The target is a response regulator receiver domain-containing protein from Epilithonimonas.

Target sequence: MSKKAILIFDINPSFRELLEVIFLESAYRVVLSDSSQDAVQQIDFHRPYVVLINTWLSGDNAFKIMHHIRQDLYFNNIPVILLGTNFNLAAIKNEVGADDYILQPLDIDELEYKMDRYSYEITI

Starting nanobody, numbered sequentially rather than by an antibody scheme: QVQLVESGGGSVQAGGSLRLSCAASGKTLGIYARGWFRQAPGKEREGVAALVIARRDTYYADSVKGRFTVSLDNAKNTVYLQMNSLKPEDTALYYCAAVTKRIREILKPEEYDYWGQGTQVTVSA

In silico complex, binder last:
Amino acid sequence: MSKKAILIFDINPSFRELLEVIFLESAYRVVLSDSSQDAVQQIDFHRPYVVLINTWLSGDNAFKIMHHIRQDLYFNNIPVILLGTNFNLAAIKNEVGADDYILQPLDIDELEYKMDRYSYEITI
Amino acid sequence: QVQLVESGGGSVQAGGSLRLSCAASGKTLGIYARGWFRQAPGKEREGVAALVIARRDTYYADSVKGRFTVSLDNAKNTVYLQMNSLKPEDTALYYCAAVTKRIREILKPEEYDYWGQGTQVTVSA
Repeated sequence: MSKKAILIFDINPSFRELLEVIFLESAYRVVLSDSSQDAVQQIDFHRPYVVLINTWLSGDNAFKIMHHIRQDLYFNNIPVILLGTNFNLAAIKNEVGADDYILQPLDIDELEYKMDRYSYEITI
Repeated sequence: QVQLVESGGGSVQAGGSLRLSCAASGKTLGIYARGWFRQAPGKEREGVAALVIARRDTYYADSVKGRFTVSLDNAKNTVYLQMNSLKPEDTALYYCAAVTKRIREILKPEEYDYWGQGTQVTVSA
């Protein structure tokens, strides 16, 4: 019944629209945010299975968001995937402590695979 | 780097209640899940209840579902197991455990890296 929440920090309106179409009939509920302000509060409100962060959010946003997440008492172990066009994205992922990355232009099959990888169900 | 200490065990009559506590210390940032396990004489250790920290999701073995409640006070680094409607079959040494890696099989003892020394719960008929 309930869809798995995915929280995405990205300011590109066309990318937001694309993601909404892709996930419309999926097991995921995509929550899009164009602001890194109070990122941990947004995570606490939506309780996402996975957080996606576009690395070209204004300023030092990706590093700032990651720092707040990884220092948080509750959400420090939440899966985070970076999005970006920078060919150094793998190194940036390691530097900020993200779990994975996806290079743009977006490969839909890669996106769906990584969503599934990081949002698997807990079993008893 | 994570130390766990259980408390709250004891003897009660069937139908009674106990609350177990598990205090965590050391490098507790990064704990993914906290769990309660038990081992009765002559039996293998089994999962009882668990809590995934980030989503605060709780999971229970079928044998305790509806009677036991796991909860977390993260400010005190303490997880609780409220045990109600206790039965003689609940008699066991109860352990708390923690893991810093994301795991899928949440009530499987092999998935947990840090363990307390255990606290005895005895339920008389």

All structures and effects on binding described here are computed, not measured.

The first candidate carries the CDR3 mutations R104P and L107T and is predicted to impair binding, so the starting design remains the reference. Proline still lies against target Y120 and keeps the backbone hydrogen bonding to T123, while threonine still touches target I124. The contacts explain little, though proline's rigidity or threonine's smaller hydrophobic surface may be responsible.

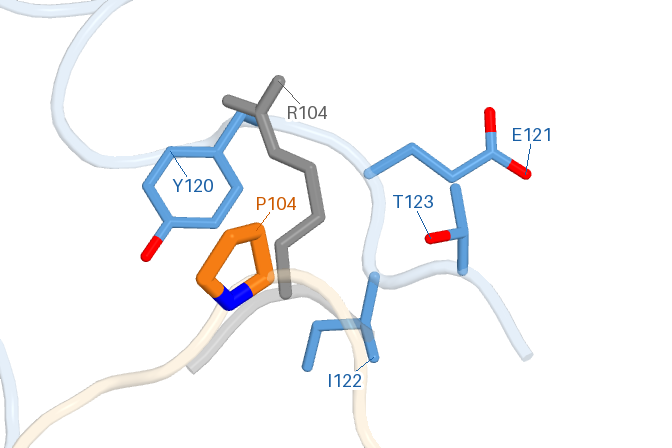
R104P beside target Y120, I122 and T123, with the old side chain gray, the new one orange and target residues blue. The close-ups each come from a single predicted structure, whose polar contacts are dashed; a bond that most other predictions lack is treated as absent in the text.

Combining A54V in CDR2 with R102E in CDR3 is predicted to impair binding severely, leaving no reliable model of the complex. Binder A54 only grazes the target, whereas R102 forms a salt bridge with target D99 and hydrogen bonds to the backbone of N77 and I78. Glutamate would face D99 with a like charge, a plausible cause, although valine may contribute.

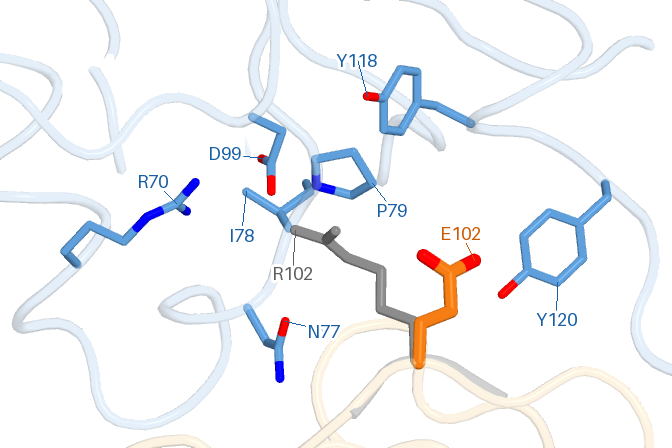
R102E laid onto the earlier design's pose, near target R70, N77, I78 and D99.

R56E, in CDR2, is also predicted to impair binding greatly, and the pose becomes uncertain. The original arginine rests on target Y74 and pairs with D44, despite the nearby positive charge of R47. Reversing the charge might suit R47, but repulsion from D44 probably matters more.

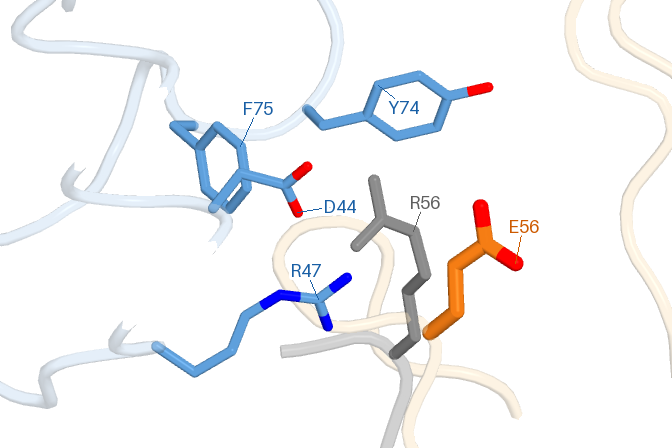
R56E with target D44, R47, Y74 and F75.

With L29S in CDR1 and I103M in CDR3, predicted binding is greatly impaired and no dependable pose emerges. Binder L29 lies against target Q71 and N76, while I103 only brushes Y120 and I122. Losing the leucine's packing to a small polar serine is a reasonable explanation, but the two mutations cannot be separated.

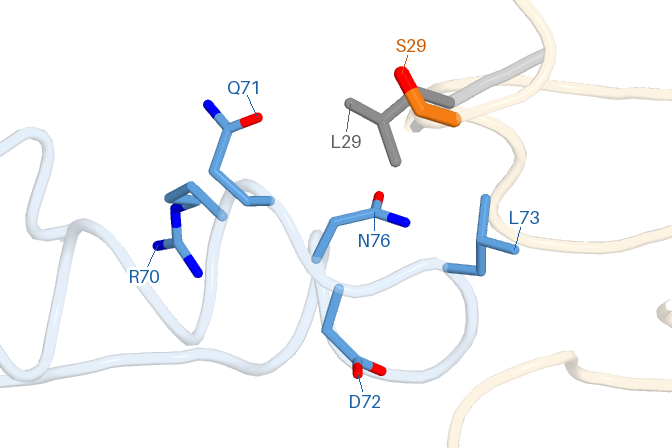
L29S near target Q71, L73 and N76.

The candidate with A54Y and E105R is predicted to improve binding and becomes the reference. Where alanine hardly reached the target, tyrosine contacts target Y49, F75, I78 and P79 and hydrogen bonds to the Y49 backbone. A large ring with a polar tip suits this hydrophobic patch and is the likelier source of the gain. Binder position 105 barely meets target T123 with either side chain, though an effect of its charge is possible.

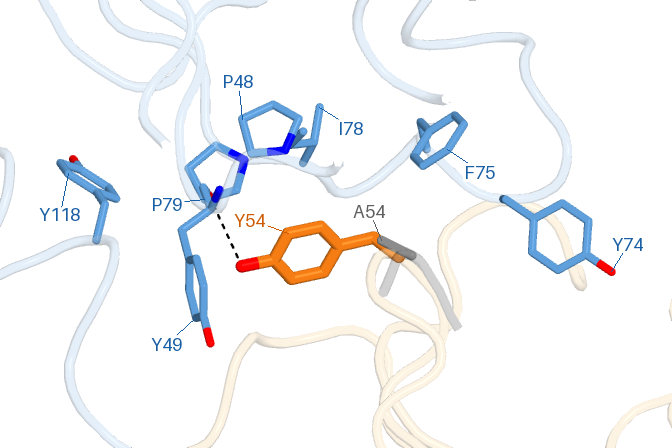
A54Y among target Y49, F75, I78 and P79.

Y32L in CDR1 together with R56W is predicted to impair binding. Leucine keeps the contact with target N77, but tryptophan trades the D44 salt bridge and Y74 contact for packing on target R47 and F75. Binder Y54 and R55 also lose their hydrogen bonds to the target backbone. The bulky ring may displace CDR2, and new contacts elsewhere apparently fail to compensate.

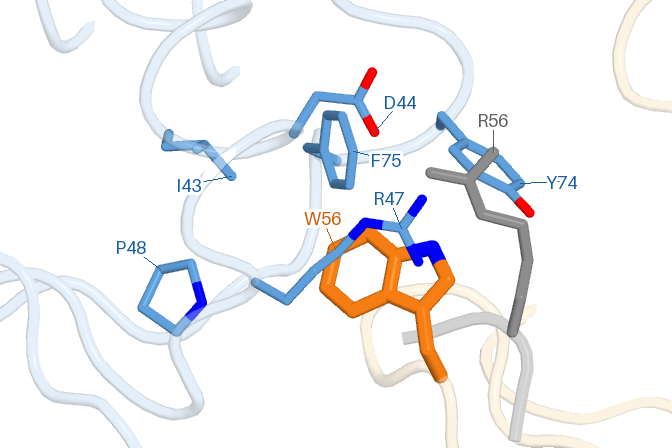
R56W beside target D44, R47, Y74 and F75.

Y32F alone is predicted to improve binding, and this candidate is the new reference. Phenylalanine retains the contact with target N77 and adds one with I122. Without its hydroxyl, the ring presumably sits more comfortably against that hydrophobic side chain.

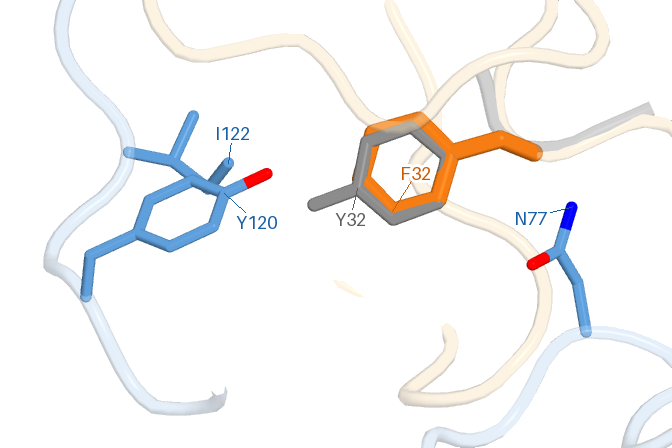
Y32F with target N77, Y120 and I122.

Adding V52I in CDR2 and V99E in CDR3 is predicted to impair binding. The longer isoleucine reaches target I122, but binder F32 loses its contact there, suggesting that one contact merely replaces another. Binder position 99 makes no lasting target contact before or after.

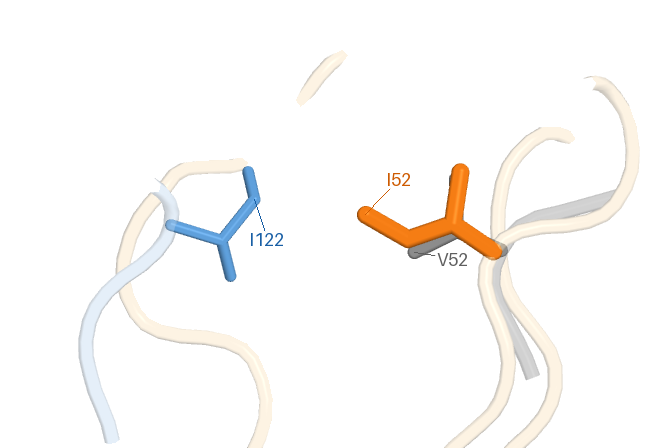
V52I next to target I122.

Pairing V52I with R104H likewise impairs predicted binding. Histidine preserves the arginine's contacts with target Y120, E121 and T123, while I52 again takes the place of binder F32 on target I122. The recurrence casts suspicion on V52I without isolating it.

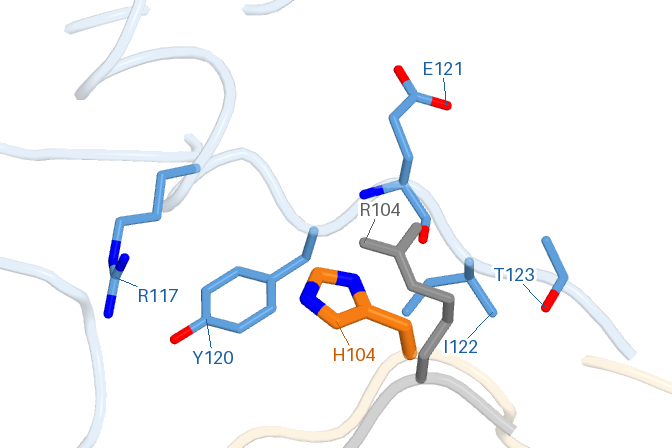
R104H alongside target Y120, E121, I122 and T123.

Y59K, in CDR2, is predicted to leave binding essentially unchanged and is not retained. Lysine touches target I122, as tyrosine did, and also T123, so its aliphatic stem seems an adequate substitute for the ring. Binder V52 and D57 gain contact with I122 as F32 loses it, and R55 loses its hydrogen bond to target R47. Neither loss is therefore necessarily costly.

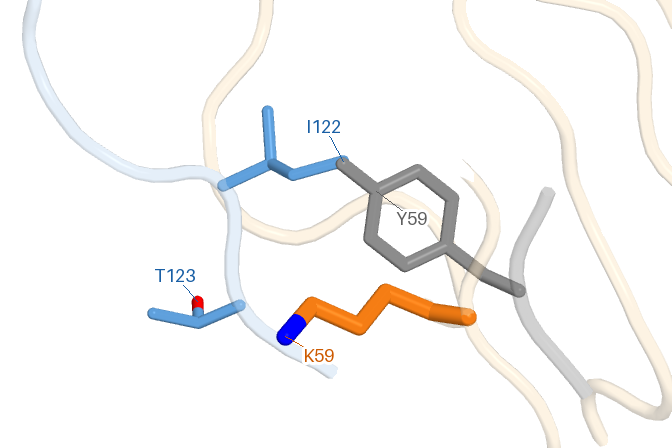
Y59K near target I122 and T123.

A large impairment of binding is predicted for I106E, in CDR3, with no trustworthy pose. The isoleucine lies against target I122 while its backbone hydrogen bonds to that of T123. Glutamate puts a charge into this hydrophobic contact, which probably unsettles the backbone pairing too.

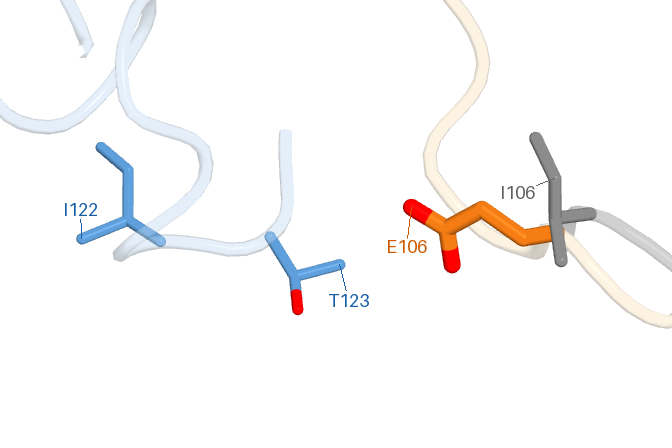
I106E with target I122 and T123.

R55N, in CDR2, is predicted to impair binding sharply. Arginine packs along target Y49 and hydrogen bonds to the R47 backbone, whereas the shorter asparagine scarcely reaches Y49. Binder D57 gains a hydrogen bond to Y49, but binder R56 loses its salt bridge, and binder N74 and T100 lose hydrogen bonds. The long side chain seems to help position the wider interface.

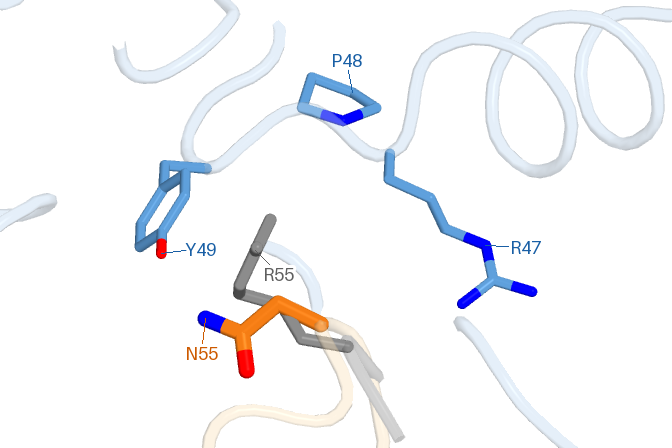
R55N beside target R47, P48 and Y49.

The combination of V99E and R104H is predicted to impair binding. Binder E99 remains without a steady target contact. Histidine keeps the contacts with target Y120 and T123 but this time loses the hydrogen bond to the E121 backbone, while binder V52 picks up target I122. The missing bond may contribute, although the earlier histidine candidate kept it and also fared worse.

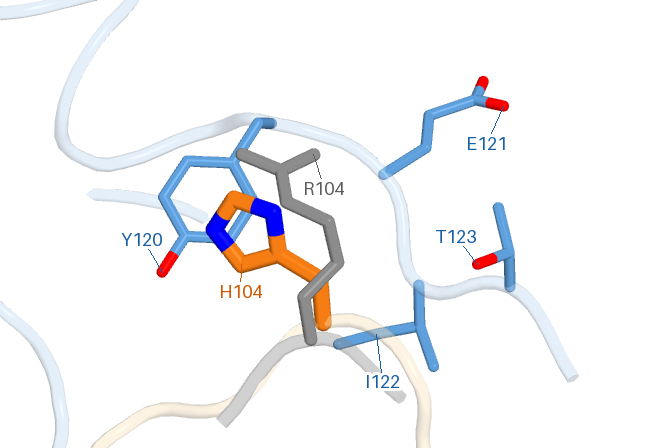
R104H with target Y120, E121 and T123.

For Y54R with the CDR3 mutation K108R, the prediction is severely impaired binding and an unresolved pose. Binder K108 only skims target I124, and its replacement is conservative. The likelier cause is exchanging the tyrosine ring for a flexible, charged side chain against hydrophobic target F75, I78 and P79.

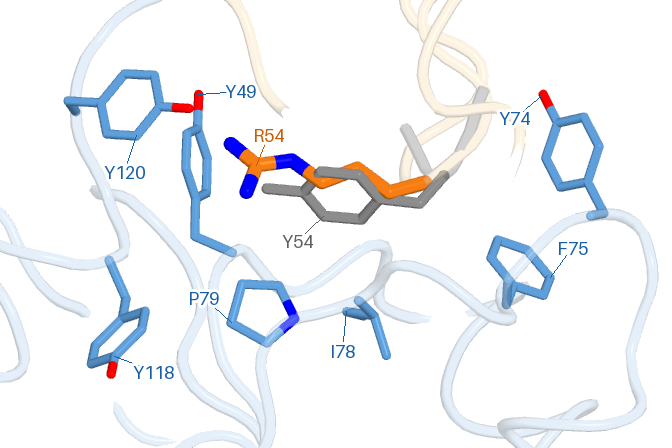
Y54R among target Y49, F75, I78 and P79.

R102Y with R104M is predicted to impair binding greatly. Methionine keeps the contacts with target Y120 and T123 but loses the bond to E121. Tyrosine finds target Y118 and the Y120 backbone, giving up the D99 salt bridge and the contacts with N77 and P79, and binder F32 also leaves N77. Losing the network around R102 probably accounts for much of the effect.

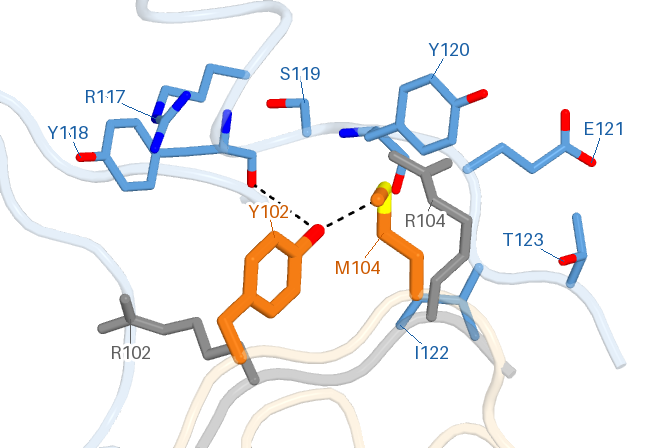
R102Y and R104M near target Y118, Y120, E121 and T123.

L51S in CDR2, together with V99E, is predicted to improve binding, and both mutations pass into the reference. Neither position holds a steady target contact, and the only gain is binder V52 touching target I122, which also occurs in poorer candidates. The contacts thus do not explain the result. V99E fares worse with other partners, which hints at an indirect role for serine, perhaps in loop shape, but neither is tested alone.

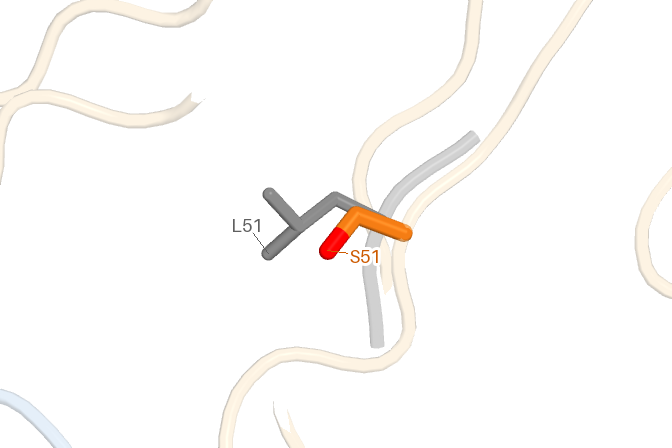
L51S, with no target residue close enough to be drawn.

R102S is predicted to impair binding markedly. Serine barely reaches target Y120 and loses the D99 salt bridge, the hydrogen bonds to N77 and Y120, and the packing on P79. Binder F32, Y54 and R104 lose contacts as well. This single mutation supports the inference that arginine's length and charge anchor the interface, despite the like charge of nearby target R70.

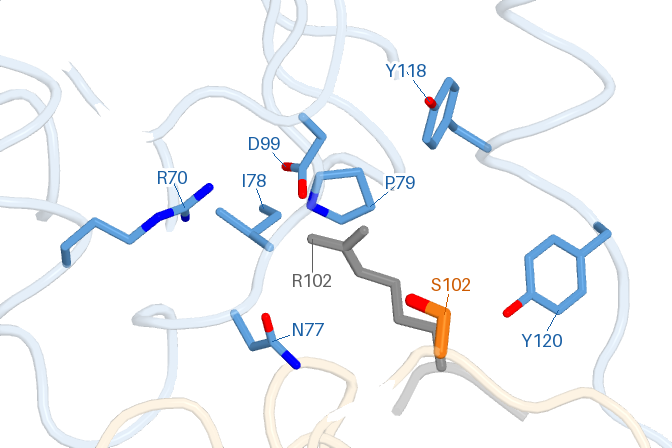
R102S near target R70, N77, P79 and D99.

The best design carries Y32F, L51S, A54Y, V99E and E105R. It has a confidently modelled interface and is predicted to bind far better than the starting nanobody.

Final sequence: QVQLVESGGGSVQAGGSLRLSCAASGKTLGIFARGWFRQAPGKEREGVAASVIYRRDTYYADSVKGRFTVSLDNAKNTVYLQMNSLKPEDTALYYCAAETKRIRRILKPEEYDYWGQGTQVTVSA

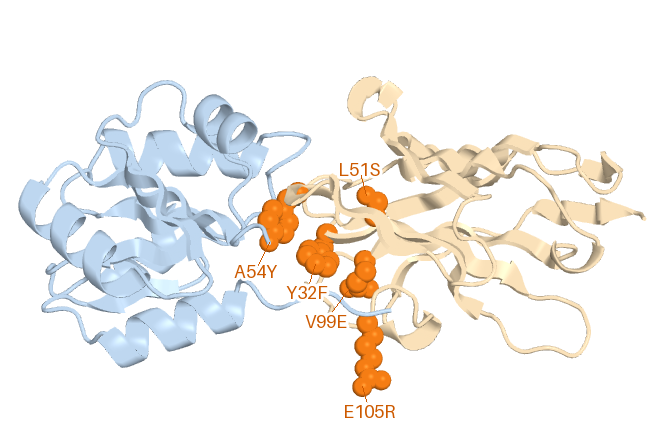
The final complex, with the target pale blue, the binder pale orange and side chains that differ from the start as orange spheres.

The predictions favor a binder that combines a charged anchor with hydrophobic packing on the target's loops. Binder position 102 needs arginine to reach target D99 and N77. Position 54 is best served by tyrosine against target Y49, I78 and P79, and position 32 by phenylalanine against N77 and I122. Position 106 calls for a hydrophobic side chain on target I122, with the backbones of binder 104 and 106 paired to T123. Long arginines are favored at binder 55, along target Y49, and at 56, beside Y74, although the D44 salt bridge is absent from the final model. On evidence from paired mutations only, binder L29, R104 and L107 are also worth keeping, while position 59 tolerates lysine.

The predictions argue against acidic residues at binder 56, 102 and 106, short side chains at 55 and 102, and probably a charge at 54 or extra bulk at 52 and 56.